# A minibinder against a DUF4440 protein

The target is a DUF4440 domain-containing protein from Microbacterium testaceum.

Target sequence: MDTEAAWAAERALLRPDVRHDETALRTLLAPDFREFGQSGRAYDRNQMIAALLVSPGEDVPIHLSEQTTLPLGPDTVLLTYLLSHDGRLSRRSSVWRCADGEPRLVFHQGTSVGG

Starting 65-residue minibinder: MTKEEKAIKELEEVDPKFAKDLIFFFKAAKKNKDLVTEEIVKERLEEIGDDHGFKTYEIIKKYLQ

Co-folded model of the target and the binder:
């Protein structure tokens, strides 16, 4: 299990240039990807890619803290962290599958921390 | 004026404070029309605001092609 590759992929998904690049997103998101957004809306891979591609993005400061890495199996890892983005805090969880050395995001969920 | 130039002018009139975001949305939806469905357009425009979402959607329908 290459947990450093999973963290690098997680950080890449936070970059505006990656979030607006369909090819990069299809490389990083698994075909069976699902996300529950902070608003409670559920997304599959195509819905998430479409939503990211059309959302205006700004290069604003981000900071990750409280990172935890939990192996769930021989090729699967759970990442959790606290994200500070544009003065807003959220707790994030991501499940990465790293079969054949290529990390693919299977699940993501963000929960707002009250502010 | 081209269709794109007309669309940009109309989007600027929806709300000058958010014009850059609306123009970005229009250009991105145009570029990715095979993936960006009507449902996704409506959902993302709700985040911009109900007042601006409907007007922006009508402009996108009129000039997207």
């Amino acid at each position: 299990m290459d947990t450093e590759a999973a963290w690098a992929a997680e950080r890449a998904l936070l970059r505006p240039d990656v979030r607006h690049d369909e090819t990069a997103l299809r490389t990083l998101l698994a075909p069976d990807f699902r996300e529950f957004g902070q608003s409670g809306r559920a997304y599959d891979r195509n819905q998430m890619i479409a939503a990211l591609l059309v959302s205006p993005g700004e290069d604003v400061p981000i900071h990750l803290s409280e990172q935890t890495t939990l192996p769930l199996g021989p090729d699967t890892v759970l990442l959790t962290y606290l994200l500070s983005h544009d003065g807003r805090l959220s707790r994030r969880s991501s499940v990465w599958r790293c079969a054949d050395g290529e990390p693919r995001l299977v699940f993501h969920q963000g929960t707002s921390v009250g502010g | 004026m081209t269709k794109e130039e007309k669309a940009i002018k109309e989007l600027e009139e929806v709300d000058p404070k958010f014009a850059k975001d609306l123009i970005f949305f229009f250009k991105a939806a145009k570029k990715n029309k095979d993936l960006v469905t009507e449902e996704i357009v409506k959902e993302r425009l709700e985040e911009i605001g109900d007042d601006h979402g409907f007007k922006t959607y009508e402009i996108i329908k009129k000039y997207l092609q």

The target's site centers on a helix bearing A50, A51, L53 and V54, followed by a loop containing P56. R41 and Y43 lie on a neighboring strand.

All structures and effects on binding here come from computation, with nothing measured in the laboratory. Each round alters the binder and is compared with the reference, the best design up to that point.

## The connecting loop and helix 3

Round 1 introduces N32Y in the loop between binder helices 2 and 3, where the asparagine touches target L53. The variant ranks better and becomes the reference. Y32 still meets L53, and its ring probably covers the leucine better than a small amide can. Elsewhere, binder E39 reaches target R41, I48 reaches P56, and D51 forms a salt bridge with R88, while binder I40 and E43 stop resting against target Q47 and R41, respectively.

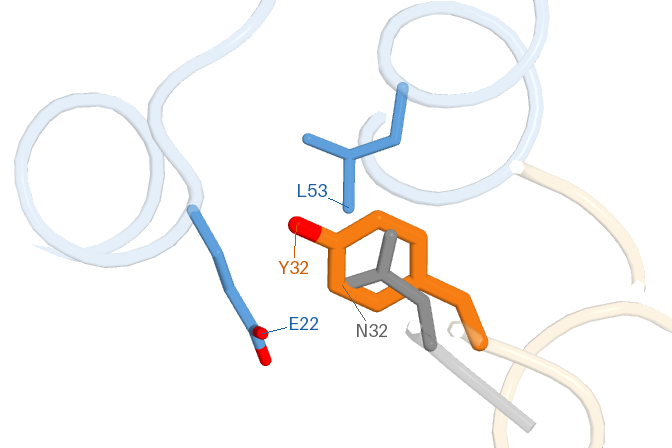
N32Y near target E22 and L53, with the old side chain gray, the new one orange and target residues blue. Dashes in these pictures mark polar contacts in a single prediction; the description keeps to bonds found in a majority of the models.

In round 2, R44Q replaces a helix 3 arginine that hydrogen-bonds to target Y43 and lies against A51 and V54. The ranking is about level, so the reference stands. Of these partners, Q44 keeps only V54, suggesting that the charge and hydrogen bond add little.

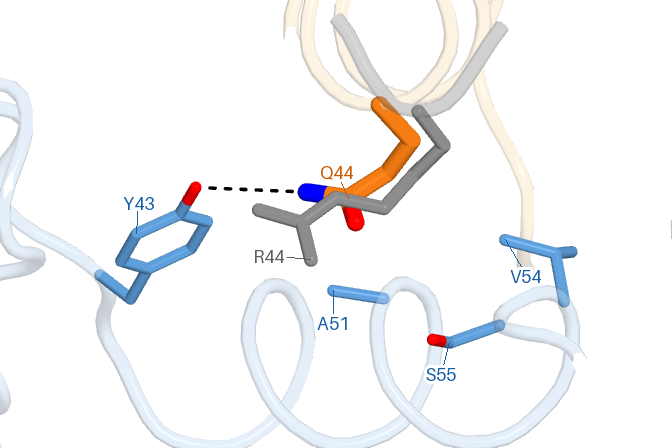
R44Q with target Y43, A51, V54 and S55.

Round 3 tries V36I, enlarging a loop valine that sits on target A50 and V54. The calculation strongly disfavors it, and it is dropped. No reliable bound arrangement emerges; the extra carbon may be hard to accommodate in this version of the binder.

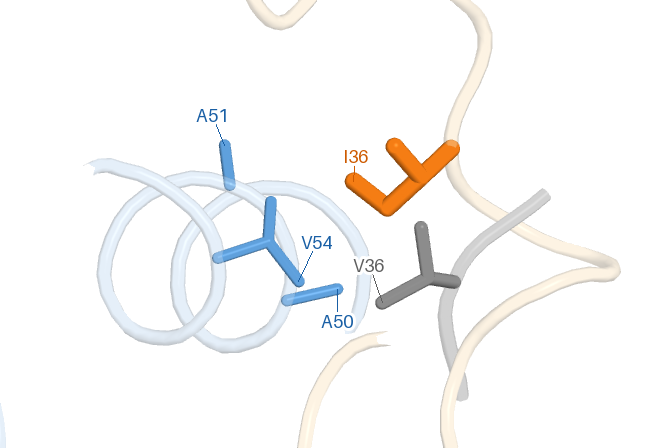
V36I beside target A50, A51 and V54.

Round 4 makes V41L at a helix 3 position with no persistent target contact. This design is superior by the score and takes over as the reference. L41 also lacks a steady partner, so contacts do not explain the gain. Leucine's greater preference for helices may help.

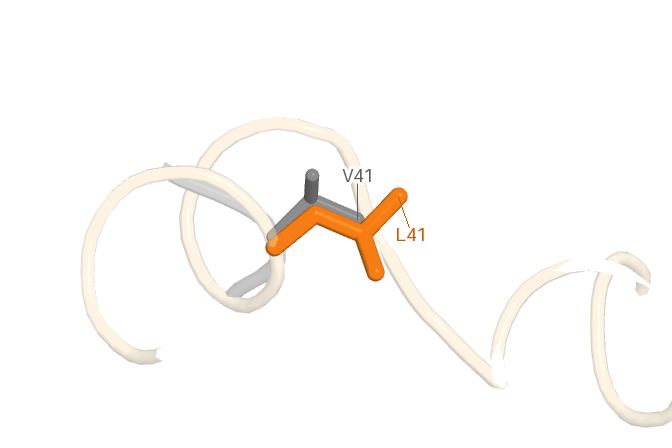
V41L, with no target residue near enough to draw.

In round 5, I48V shortens the helix 3 side chain that meets target P56. It ranks far worse and is set aside. The model cannot place the binder with confidence, perhaps because the lost carbon supports the contact or the fold in this sequence.

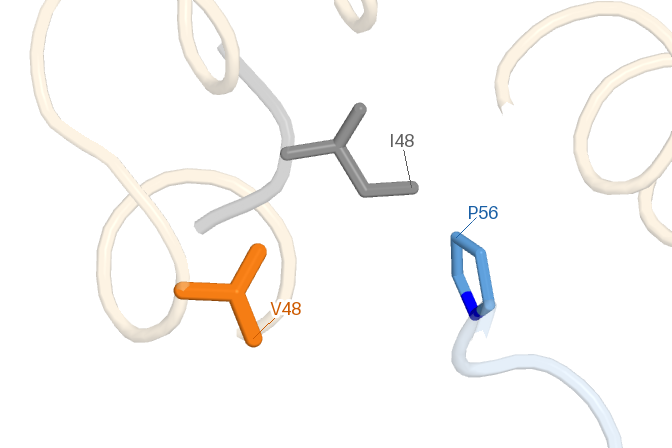
I48V near target P56, with the variant overlaid on the earlier design's pose.

## Helix 2 and the surface around target V54

Round 6 combines K17M, D21S and F24Q. Loop residue K17 has no steady partner, while in helix 2, D21 touches target P56 and F24 spans H20, V54, S55 and P56. The result is far inferior by the score and is not kept. Its placement is uncertain. Exchanging a broad aromatic contact for a polar amide is a plausible cause, though the substitutions are not separated.

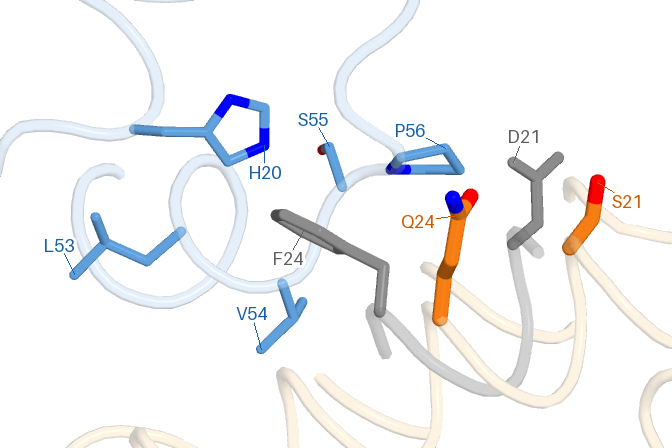
F24Q and D21S with target H20, L53, V54, S55 and P56.

Round 7 revisits R44Q, now with L41 present; the arginine again bonds to target Y43 and touches A51 and V54. The calculation has no clear preference, and the reference stays. Q44 retains A51 and V54, and binder Y32 reaches target E22. The arginine's hydrogen bond again appears dispensable.

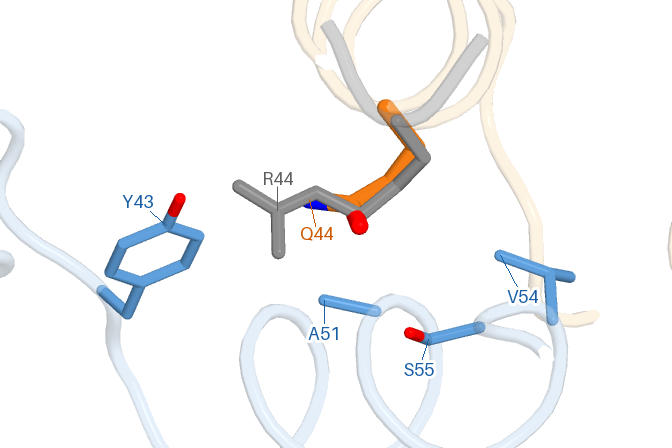
R44Q beside target Y43, A51, V54 and S55.

Round 8 applies Y32A to the loop tyrosine resting on target L53. The variant ranks much worse and is discarded. No convincing complex is predicted. Together with round 1, this suggests that a large side chain is useful for covering L53.

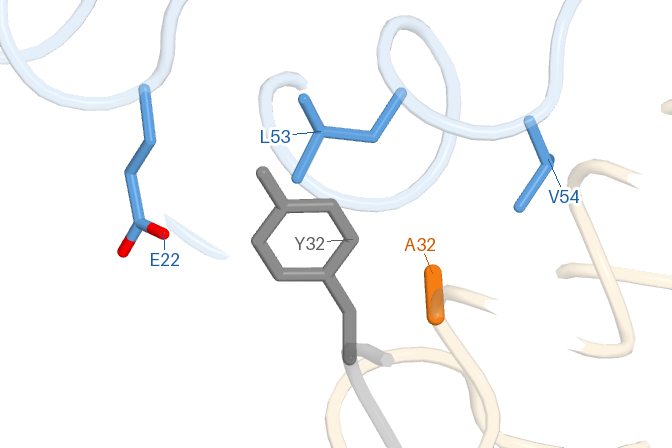
Y32A with target E22, L53 and V54.

Round 9 joins F25M, V36I and R44Q. Beforehand, F25 in helix 2 touches target V54, V36 touches A50, and R44 engages Y43, A51 and V54. The calculation favors the combination, which becomes the reference. M25 reaches target P56, I36 covers A50 and V54, Q44 holds A51 and V54, and Y32 gains E22. Since V36I fared badly alone, a flexible methionine and smaller glutamine may allow a repacking that accommodates it, but no one substitution can be credited.

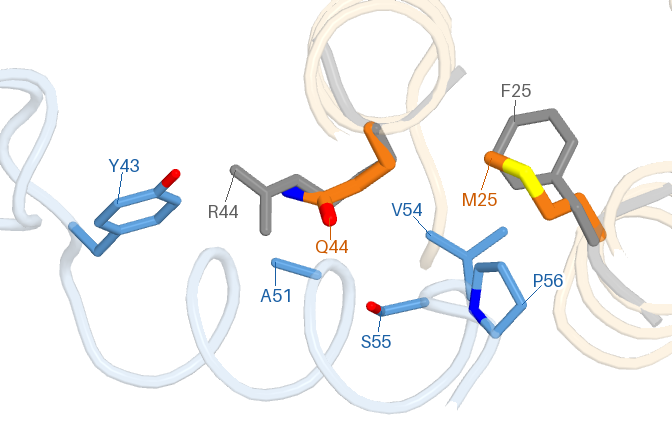
R44Q and F25M with target Y43, A51, V54, S55 and P56.

## Side chains along the target helix

Round 10 brings M25R, A28K and L35D. In helix 2, M25 contacts target P56 and A28 contacts V54; loop residue L35 lies against N46 and A50. The design is much inferior by the score and is abandoned. It has no dependable docked position, plausibly because three charges now face a largely nonpolar surface, where shedding water is costly.

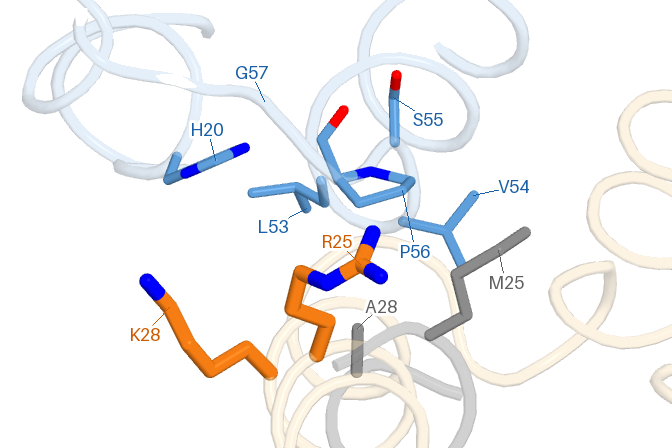
M25R and A28K near target H20, L53, V54 and P56, superimposed on the earlier design's pose.

Round 11 tests A28G, E39R and Q44E. A28 touches target V54, E39 in helix 3 forms a salt bridge with R41, and Q44 meets A51 and V54. The set is heavily disfavored by the calculation, leaving the reference in place. The binding geometry is unresolved. R39 could repel target R41, glycine could loosen helix 2, and E44 would put an acid against nonpolar groups.

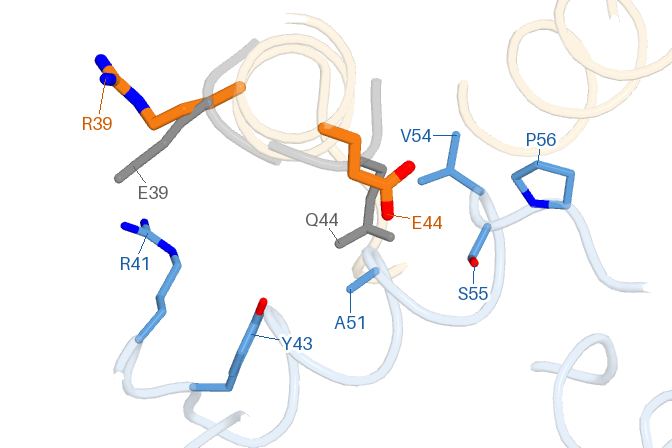
Q44E and E39R near target R41, Y43, A51 and V54, overlaid on the earlier design's pose.

Round 12 makes M25K, L35M and L41V, where M25 meets target P56, L35 meets N46 and A50, and L41 only grazes V54. It ranks far worse and is not carried forward. The model settles on no trustworthy complex. A charge again occupies position 25 and the gain of round 4 may be undone, but the individual costs are unknown.

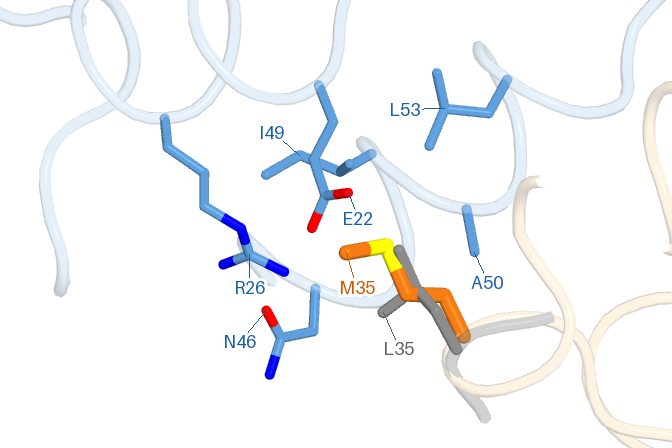
L35M near target N46, I49, A50 and L53, placed on the earlier design's pose.

## The periphery and the target strand

Round 13 combines F18K, I48V and F54E. Binder F18, in a loop, and F54, in helix 4, have no lasting target contacts, while I48 touches target P56. The variant ranks better and is the new reference. V48 keeps P56, and neither K18 nor E54 finds a steady partner. Because I48V fared badly alone, its effect seems to depend on context. Replacing two phenylalanines with charged residues may alter the binder's own packing, but the contacts leave the gain unexplained.

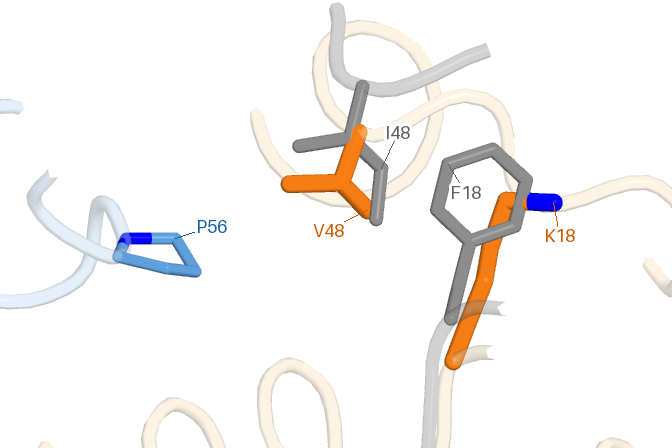
I48V and F18K, with target P56.

Round 14 introduces I36A, I40K and E43Y. I36 covers target A50 and V54. In helix 3, I40 lies against target Y43, Q47, A50 and A51, and E43 forms a salt bridge with R41 and a hydrogen bond with Y43. The calculation strongly disfavors the trio, and it is rejected. No credible docking results, probably reflecting some mix of lost nonpolar bulk, a buried lysine and the missing acid.

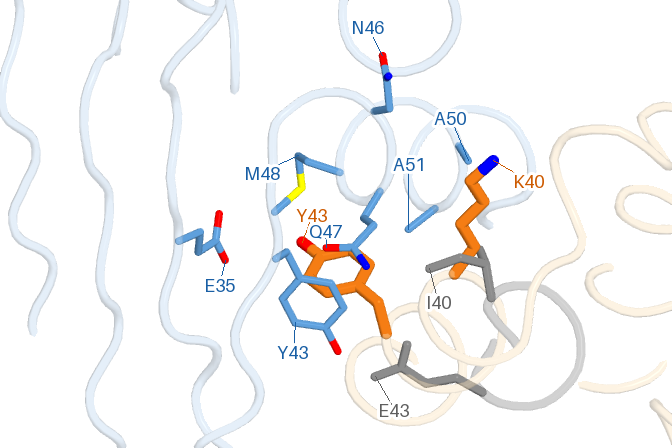
I40K and E43Y near target Y43, Q47, A50 and A51.

Round 15 tries D21V, E43I and Q44Y. D21 touches target P56, E43 bonds to R41 and Y43, and Q44 meets A51 and V54. By the score it is far inferior, so the reference remains. V21 keeps P56, but I43 merely leans on R41 and Y44 retains only V54. Binder M25 and V48 lose target P56, and I40 loses A51. The tyrosine may wedge the surfaces apart while the isoleucine forfeits the polar bonds.

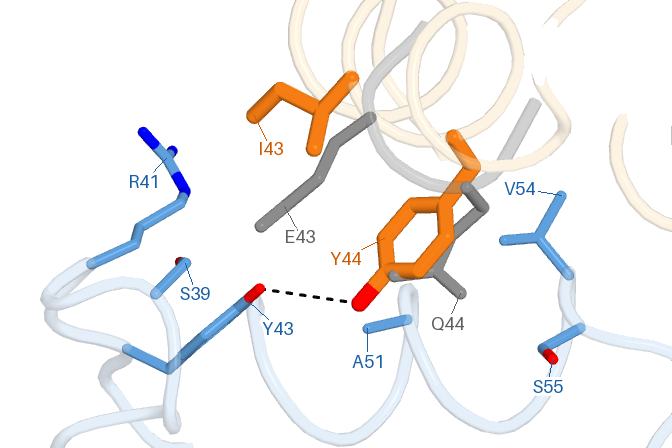
Q44Y and E43I with target R41, Y43, A51 and V54.

Round 16 makes E58Q in helix 4, where the glutamate has no regular target contact. The ranking is essentially unchanged, and the substitution is not adopted. Q58 also stays clear of the target, which probably explains the indifference.

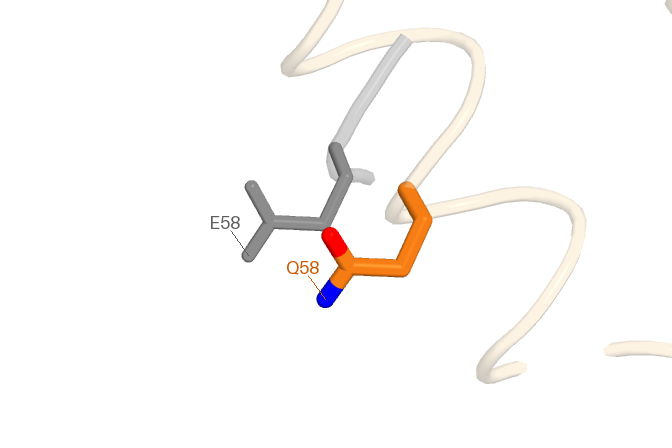
E58Q, with no target residue close enough to show.

## What the site asks of a binder

The best design comes from round 13 and carries F18K, F25M, N32Y, V36I, V41L, R44Q, I48V and F54E. It ranks far better than the start, with a confidently predicted interface.

Final sequence: MTKEEKAIKELEEVDPKKAKDLIFMFKAAKKYKDLITEEILKEQLEEVGDDHGEKTYEIIKKYLQ

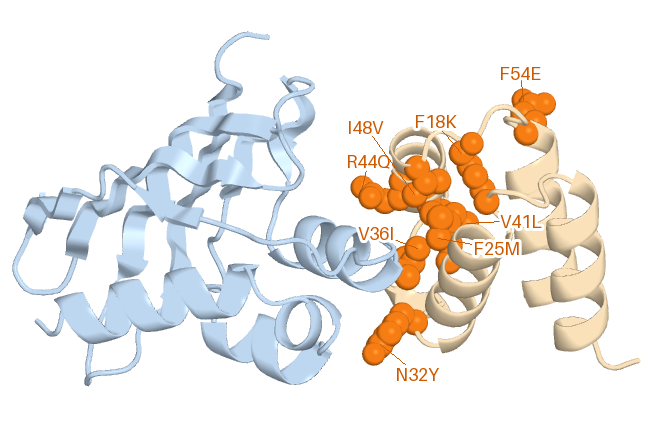
The final complex, with the target pale blue, the binder pale orange and side chains that differ from the start as orange spheres.

The predictions favor nonpolar cover along the target helix and the loop after it. Binder F24, M25, A28 and V48 gather around target V54 and P56, while L35, I36 and I40 surround A50. A large residue at binder position 32, here tyrosine, suits target L53. Beside the strand, the favored design presents the acids E39 and E43 to target R41, with E43 also bonding to Y43. Arginine and glutamine serve about equally at binder position 44.

The calculations argue against alanine at binder position 32 and, less directly because the substitutions came in groups, against charges at 25, 28, 35 or 40, loss of the ring at 24, removal of the acids, and an aromatic at 44. Small size changes at 36 and 48 are best judged in the full sequence, since each is disfavored alone yet belongs to a favored combination.